# Designing a nanobody against an HPr family phosphocarrier protein

Target, an HPr family phosphocarrier protein: MISKKVTIKNPTGLHLRPAGLFCKMALEYESKITFRYRESEGNAKSVLSVLGACIKSGDTIEIVCEGKDESKALDAMVELVESGIGE

Starting nanobody, numbered sequentially: EVQLVESGGGVVQPGGSLRLSCAASGFTDDYIVDSWVRQAPGKGPEWVSSIMWDEGETYYADSVKGRFTISRDNSKNTLYLQMNSLRPEDTALYYCAREYISGNEFSFKSSQGTLVTVSS

Predicted starting complex, target first:
Amino acid sequence: MISKKVTIKNPTGLHLRPAGLFCKMALEYESKITFRYRESEGNAKSVLSVLGACIKSGDTIEIVCEGKDESKALDAMVELVESGIGE
Amino acid sequence: EVQLVESGGGVVQPGGSLRLSCAASGFTDDYIVDSWVRQAPGKGPEWVSSIMWDEGETYYADSVKGRFTISRDNSKNTLYLQMNSLRPEDTALYYCAREYISGNEFSFKSSQGTLVTVSS
Repeated sequence: MISKKVTIKNPTGLHLRPAGLFCKMALEYESKITFRYRESEGNAKSVLSVLGACIKSGDTIEIVCEGKDESKALDAMVELVESGIGE
Repeated sequence: EVQLVESGGGVVQPGGSLRLSCAASGFTDDYIVDSWVRQAPGKGPEWVSSIMWDEGETYYADSVKGRFTISRDNSKNTLYLQMNSLRPEDTALYYCAREYISGNEFSFKSSQGTLVTVSS
């Protein structure tokens, strides 16, 4: 199990299209992928979970990956967020 | 056509248990994840739990972890939420949702909801 904190820098946060891209990336990996935000845990593979967290631009989340591809999963998720999630 | 029908809600005392069921029918597309979502009076929707399509992984919000258990019976195409150690703050309209990709876009269908009231 590995994790990393990342700051959301795209203008809309994890809403609408960025939430979908976030989930699609998570779905490419077999590892369990969760996020922690404001003392709560969510499912990175569920668009309802991501949207429900209401994560805004400038917020920091912790991405947690656990599984046999956890290192690749974490790297991919972090790179996606740091790239601005298509924004 | 596509339907999600939930049942099992009701009134229960604090510390009690309830089991919600959600039967799916009419779906022709592959799906990604089934989820339970709740909405307390005067509040927005809160994601509660998910189970992946292959039953390999389950996920829980911190507020319910250790008390709620999500499961799925594929032979009955039915999703369950076992709710134990219920608290007054669990009072909400509970509904299930199935998340899928249609036309290369995320989509979901949800049930109408079943009311769970936890009070003395």

All structures and outcomes here come from a model's prediction of the interface, and none has been confirmed by experiment.

## E55->N

Binder E55 has no steady contact with the target, so what does E55->N do? Predicted affinity increases, and this variant replaces the starting design as the reference. N55 also lacks a steady partner, so the contacts do not explain the gain.

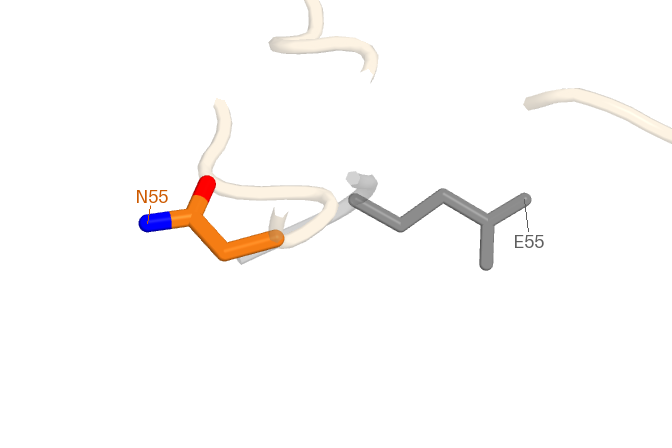
E55->N, with the old side chain gray and the new one orange; target residues, blue in close-ups, are too distant to appear here. Throughout, dashed lines are the polar contacts of just the one model drawn; the text counts only contacts that most of the models share.

## G103->E

What happens when binder G103, which grazes target K24, gains an acidic side chain through G103->E? Predicted affinity is essentially unchanged, and the reference keeps G103. The glutamate finds no lasting contact, so a nearby lysine does not guarantee a salt bridge.

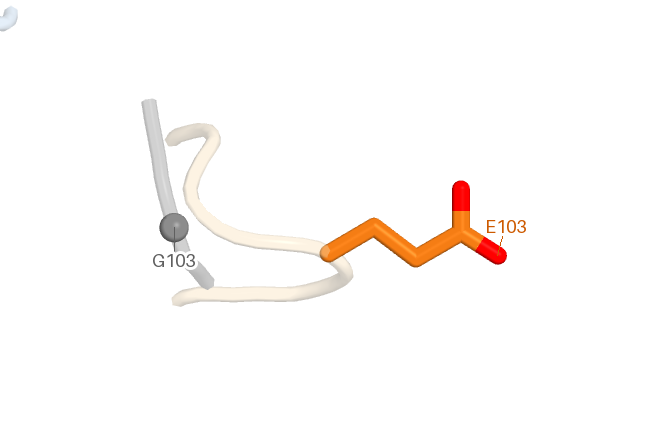
G103->E, with the old binder overlaid on the new pose and no target residue near enough to draw.

## I32->V

Binder I32 rests against target L27; how does the smaller side chain of I32->V fare? It outperforms the reference in silico and is carried forward alongside N55. V32 still meets L27 and may fit more comfortably with one carbon fewer, though the contacts show no clear cause.

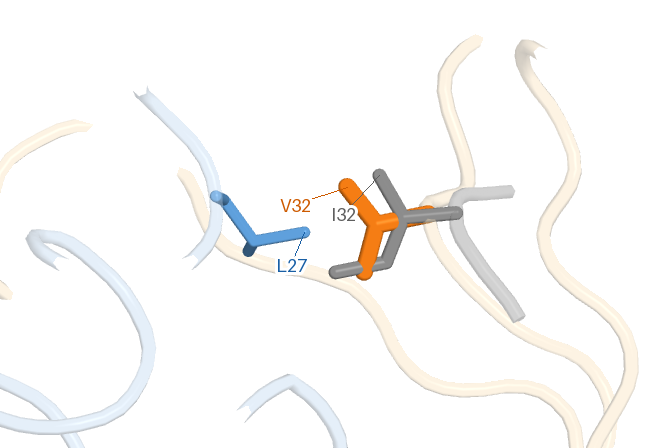
I32->V beside target L27.

## Y59->L

Binder Y59 lies against target K32, T34 and N43 and hydrogen bonds to the backbone of target I33. Can the substitution Y59->L fill that role?

The calculation strongly disfavors it. Leucine keeps K32 and N43 but loses T34 and the I33 bond, and the backbone hydrogen bond from binder T58 to target K32 also disappears. Tyrosine's ring and hydroxyl probably hold this stretch against the target strand.

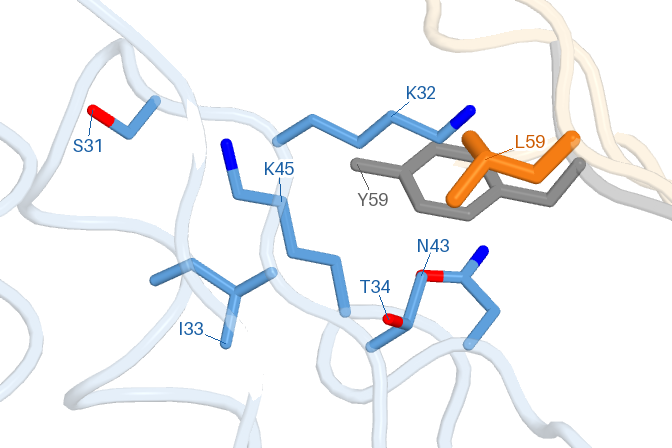
Y59->L with target K32, I33, T34 and N43.

## Y59->Q

Can a polar replacement, Y59->Q, stand in for the binder tyrosine at target K32, I33, T34 and N43? By the model, this variant is far less likely to bind. Q59 touches K32 and hydrogen bonds to N43, but the T34 contact, the I33 bond and binder T58's bond are again missing. Hydrogen bonding without tyrosine's shape and reach seems insufficient.

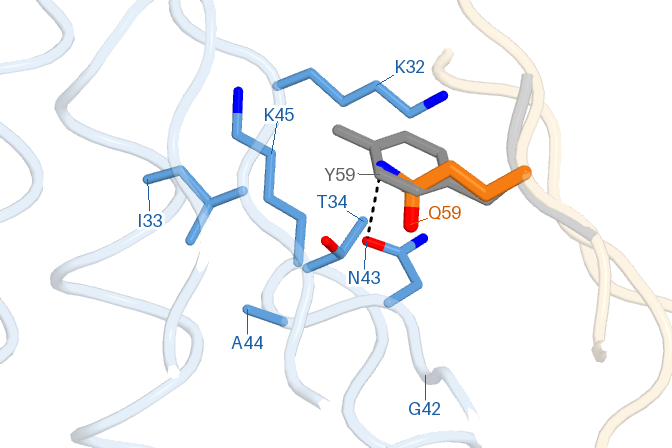
Y59->Q among target K32, I33, T34 and N43.

## I101->E

Binder I101 leans on target L27; what follows when I101->E puts a charge there? The variant performs on a par with the reference in silico and is not adopted. E101 still contacts L27, plausibly through its methylene groups, while binder N104 trades its hydrogen bond to target K24 for simple contact.

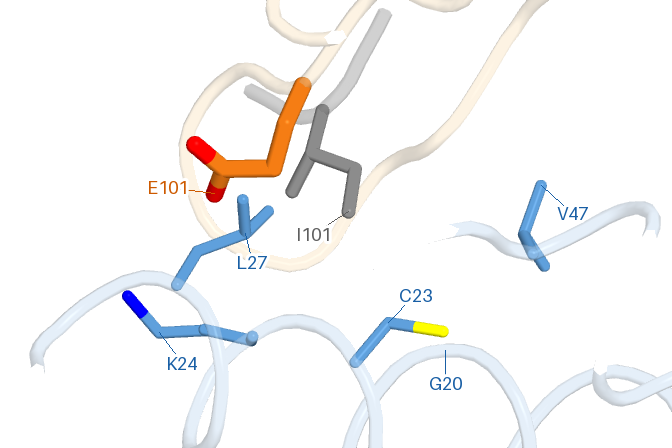
I101->E near target K24, L27 and V47.

## M52->S

Binder M52 lies along target K45, so what comes of shortening it with M52->S? The substitution is expected to reduce affinity, and M52 stays. Serine has no steady target contact, probably because it cannot reach the hydrocarbon portion of the lysine as methionine can.

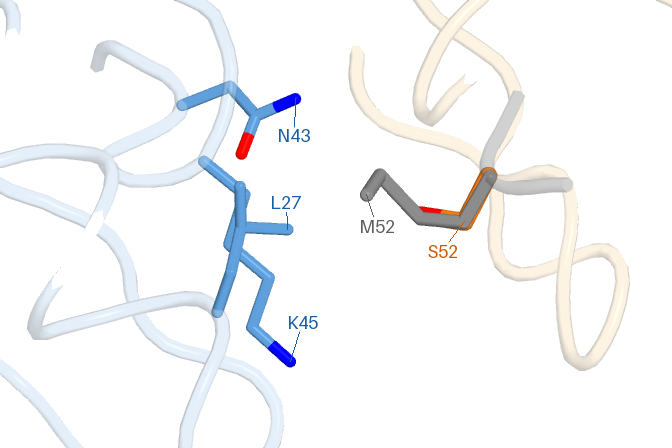
M52->S with target L27, N43 and K45.

## N104->Q

Binder N104 hydrogen bonds to target K24; does the longer amide of N104->Q matter? The calculation shows no real preference, so N104 remains. Q104 only brushes K24, which suggests that the hydrogen bond contributes little.

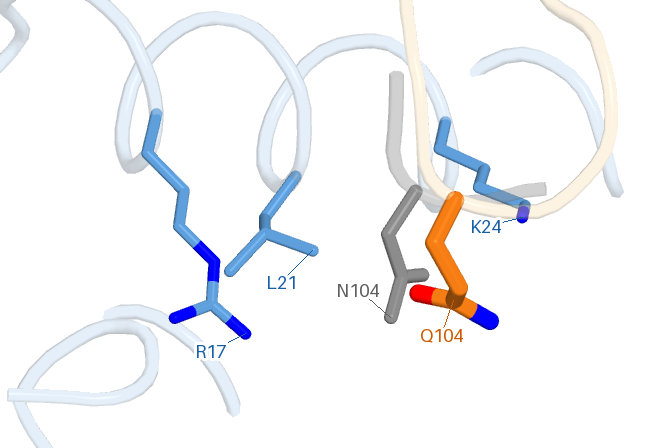
N104->Q near target R17, L21 and K24.

## V32->W

How does the contact between binder V32 and target L27 respond to the large ring of V32->W? The variant underperforms in silico and is set aside. W32 still touches L27, and binder E105 gains a salt bridge to target R17, but binder I101 loses its own L27 contact. With valine ahead of both isoleucine and tryptophan, the position seems to suit a compact side chain.

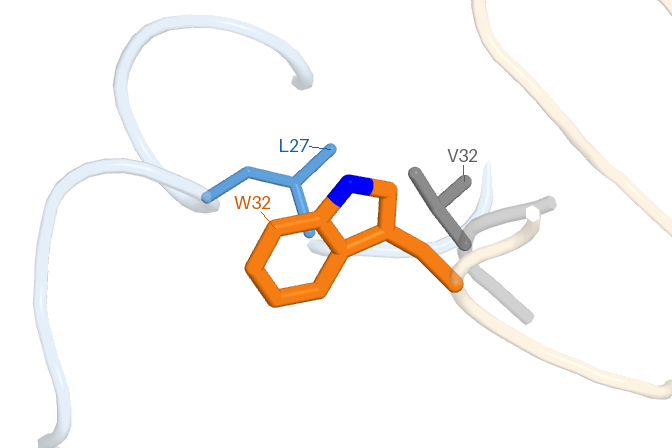
V32->W beside target L27.

## E99->Q

Binder E99 contacts target S46 and L48 and hydrogen bonds to S46 and the backbones of V47 and L48. What does E99->Q, which keeps the shape but removes the charge, do?

Predicted affinity decreases sharply, and the model can no longer place the binder reliably. A carboxylate is well suited to the exposed backbone NH groups at the start of a helix, which target V47 and L48 probably offer. A neutral amide would match them less well.

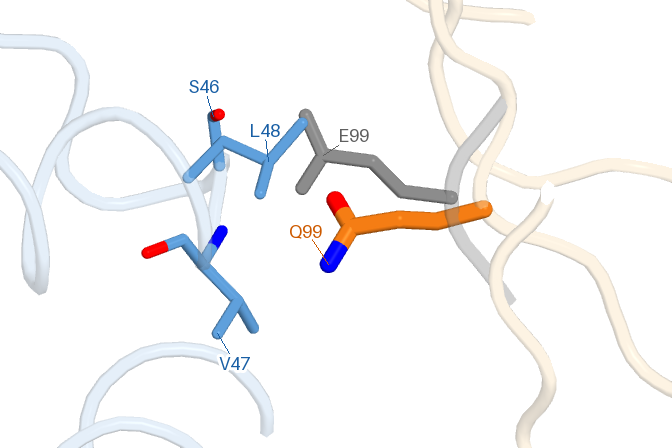
E99->Q overlaid on the reference pose, with target S46, V47 and L48.

## I101->V

What is the effect of trimming binder I101, which sits against target L27, through I101->V? Expected affinity hardly moves, and the reference stands. V101 only just reaches L27. As glutamate is also tolerated here, this contact appears to be secondary.

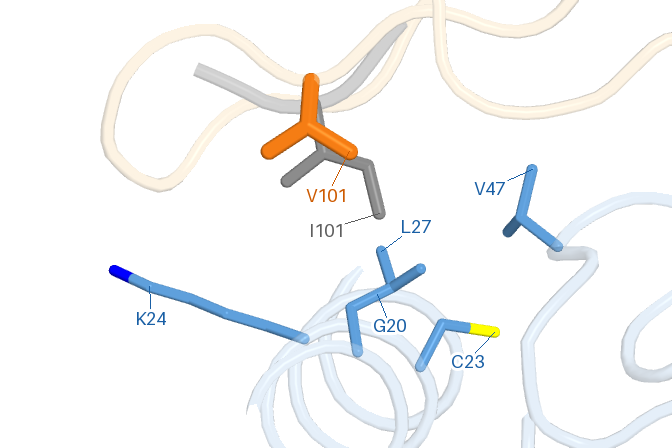
I101->V near target K24, L27 and V47.

## N55->K

In the current reference, binder N55 skims target E30; what does the positive charge of N55->K bring? The variant is about as likely to bind, by the model, and N55 is retained. K55 does form a salt bridge with E30, but the cost of shedding water and fixing a flexible side chain may cancel the benefit.

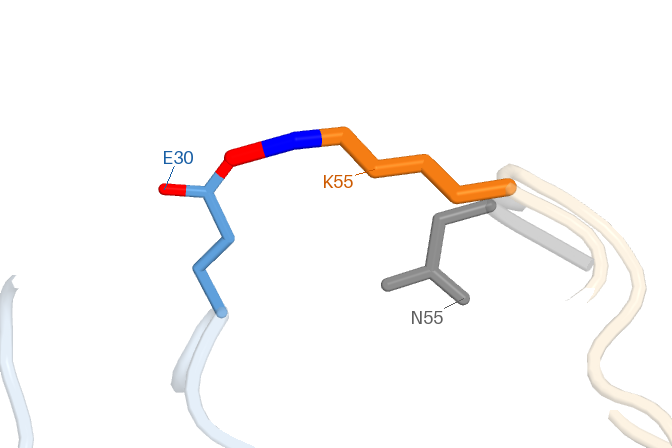
N55->K beside target E30.

## S50->L

Binder S50 hydrogen bonds to target N43; how does the larger, nonpolar side chain of S50->L fare? It underperforms by a wide margin in silico, and no dependable bound arrangement emerges. Leucine cannot make the serine's hydrogen bond and probably crowds the site, although this variant cannot separate the two effects.

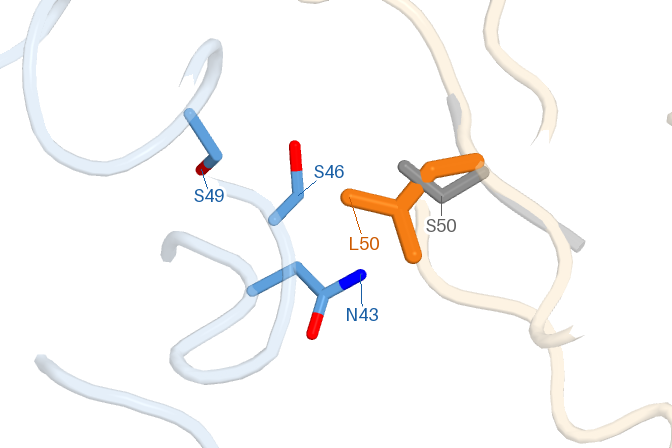
S50->L overlaid on the reference pose, with target N43, S46 and S49.

## Y59->D

Binder Y59 touches the positively charged target K32, as well as I33, T34 and N43. What happens with an acid in its place, Y59->D?

The substitution is expected to reduce affinity greatly. D59 forms a salt bridge with K32 and keeps N43, but loses T34 and I33 and sits near the like charge of target E41. Binder T58 loses its bond to K32, and binder I101 leaves target L27. Leucine, glutamine and aspartate all forfeit the same strand contacts, the likeliest shared cause.

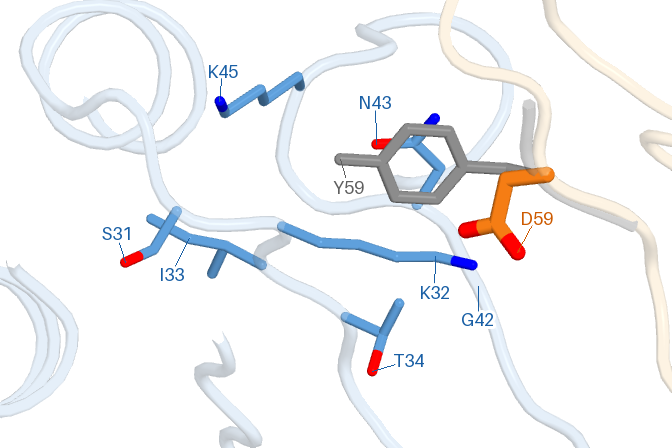
Y59->D with target K32, I33, T34 and N43.

## V33->Q

Binder V33 makes only glancing contact with target N43, K45 and S46; what does the longer, polar V33->Q change? Predicted affinity stays level, and V33 is kept. Q33 hydrogen bonds to N43 and the K45 backbone and rests on S46. These bonds may merely repay the cost of taking the amide out of water.

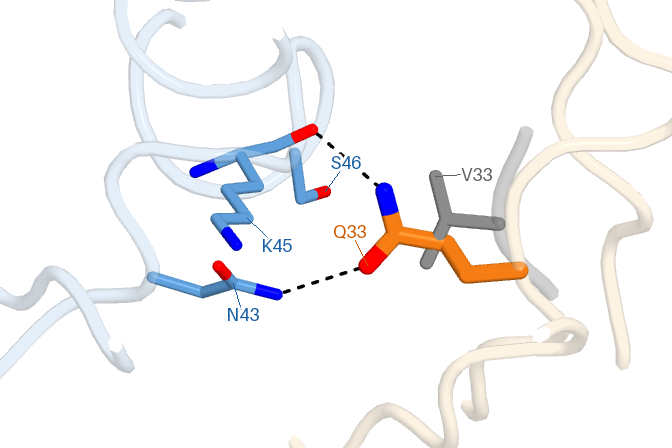
V33->Q facing target N43, K45 and S46.

## E99->G

What if E99->G removes the binder side chain that hydrogen bonds to target S46, V47 and L48? The variant is heavily disfavored by the calculation, which yields no trustworthy complex. Together with the glutamine result, this points to the carboxylate as an anchor of the interface.

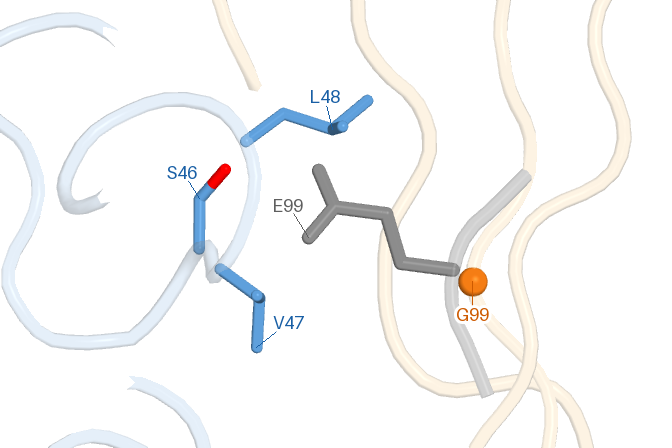
E99->G overlaid on the reference pose, with target S46, V47 and L48.

## E57->D

Binder E57 lies against target K32; how does the shorter acid of E57->D compare? It is expected to enhance affinity and joins V32 and N55 in the reference. D57 only lightly touches target E30 and K32, so added contact is not the explanation. Perhaps it keeps a charge near the lysine with less flexibility to give up.

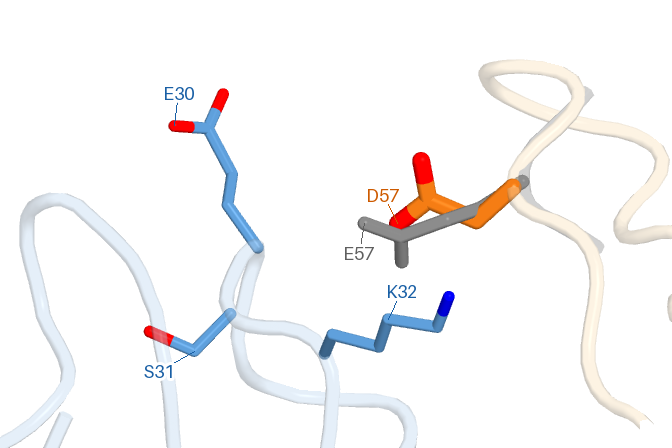
E57->D near target E30, S31 and K32.

## V33->M

With binder V33 still at the fringe of target N43, K45 and S46, what does the long, nonpolar V33->M do? It roughly matches the reference in silico and is not carried forward. M33 settles against K45 and S46, but filling this space apparently adds little.

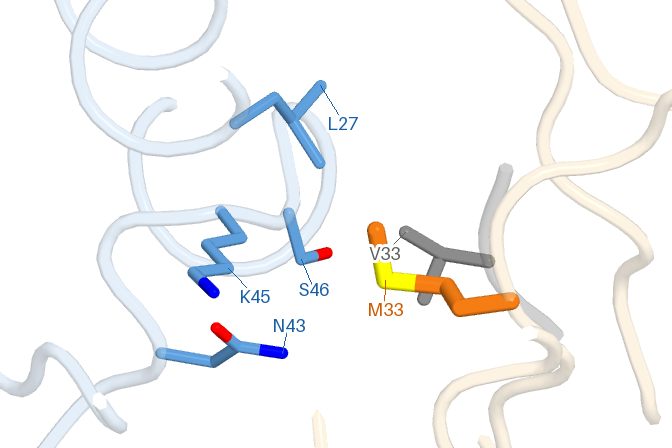
V33->M with target L27, N43, K45 and S46.

## V33->Q with D57 present

Does V33->Q behave differently now that the binder carries D57, with its V33 still grazing target N43, K45 and S46? Predicted affinity again holds steady, and the reference is unchanged. Q33 makes the same hydrogen bonds to N43 and the K45 backbone and the same S46 contact. The position seems tolerant of polar and nonpolar side chains alike.

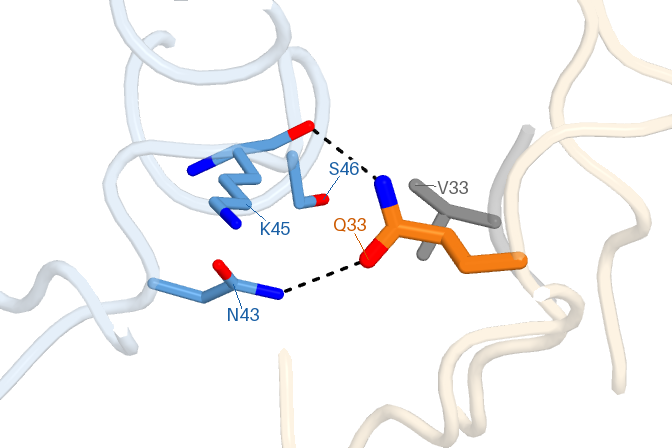
V33->Q beside target N43, K45 and S46.

## The design with I32->V/E55->N/E57->D

The best design overall: EVQLVESGGGVVQPGGSLRLSCAASGFTDDYVVDSWVRQAPGKGPEWVSSIMWDNGDTYYADSVKGRFTISRDNSKNTLYLQMNSLRPEDTALYYCAREYISGNEFSFKSSQGTLVTVSS

It far outperforms the starting nanobody in silico, and its interface is predicted with confidence. Each retained substitution shortens a side chain, and none gives that side chain a new hydrogen bond or salt bridge to the target.

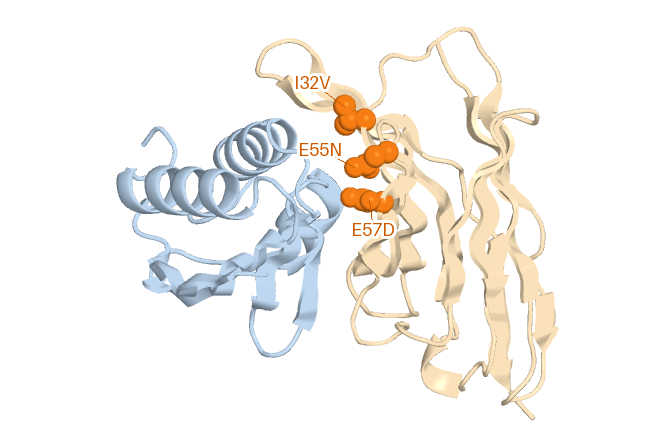
The final complex, with the target pale blue, the binder pale orange and the side chains of I32->V/E55->N/E57->D as orange spheres.

## What this target wants from a binder

The predictions depend most on three of the binder positions tested. They favor glutamate at 99, bonded to target S46 and the adjoining backbone; tyrosine at 59, spanning target K32, I33, T34 and N43; and a small, polar serine at 50, facing target N43. They also prefer binder M52 against target K45, a compact V32 against target L27, N55 over glutamate, and the shorter acid D57.

The modelled interface also includes binder W47 on target G42, N43 and S49, binder F106 on target G20 and V47, and binder F108 on target L48. Salt bridges link binder D62 to target R36 and binder K65 to target E41. No variant tests how much these contribute.

The calculation disfavors replacing binder Y59, removing the charge at 99, adding bulk at 50 or 32, and cutting 52 down to serine. It is largely indifferent to the substitutions tried at 33, 101, 103 and 104, and an extra hydrogen bond or salt bridge is not in itself enough to raise predicted affinity.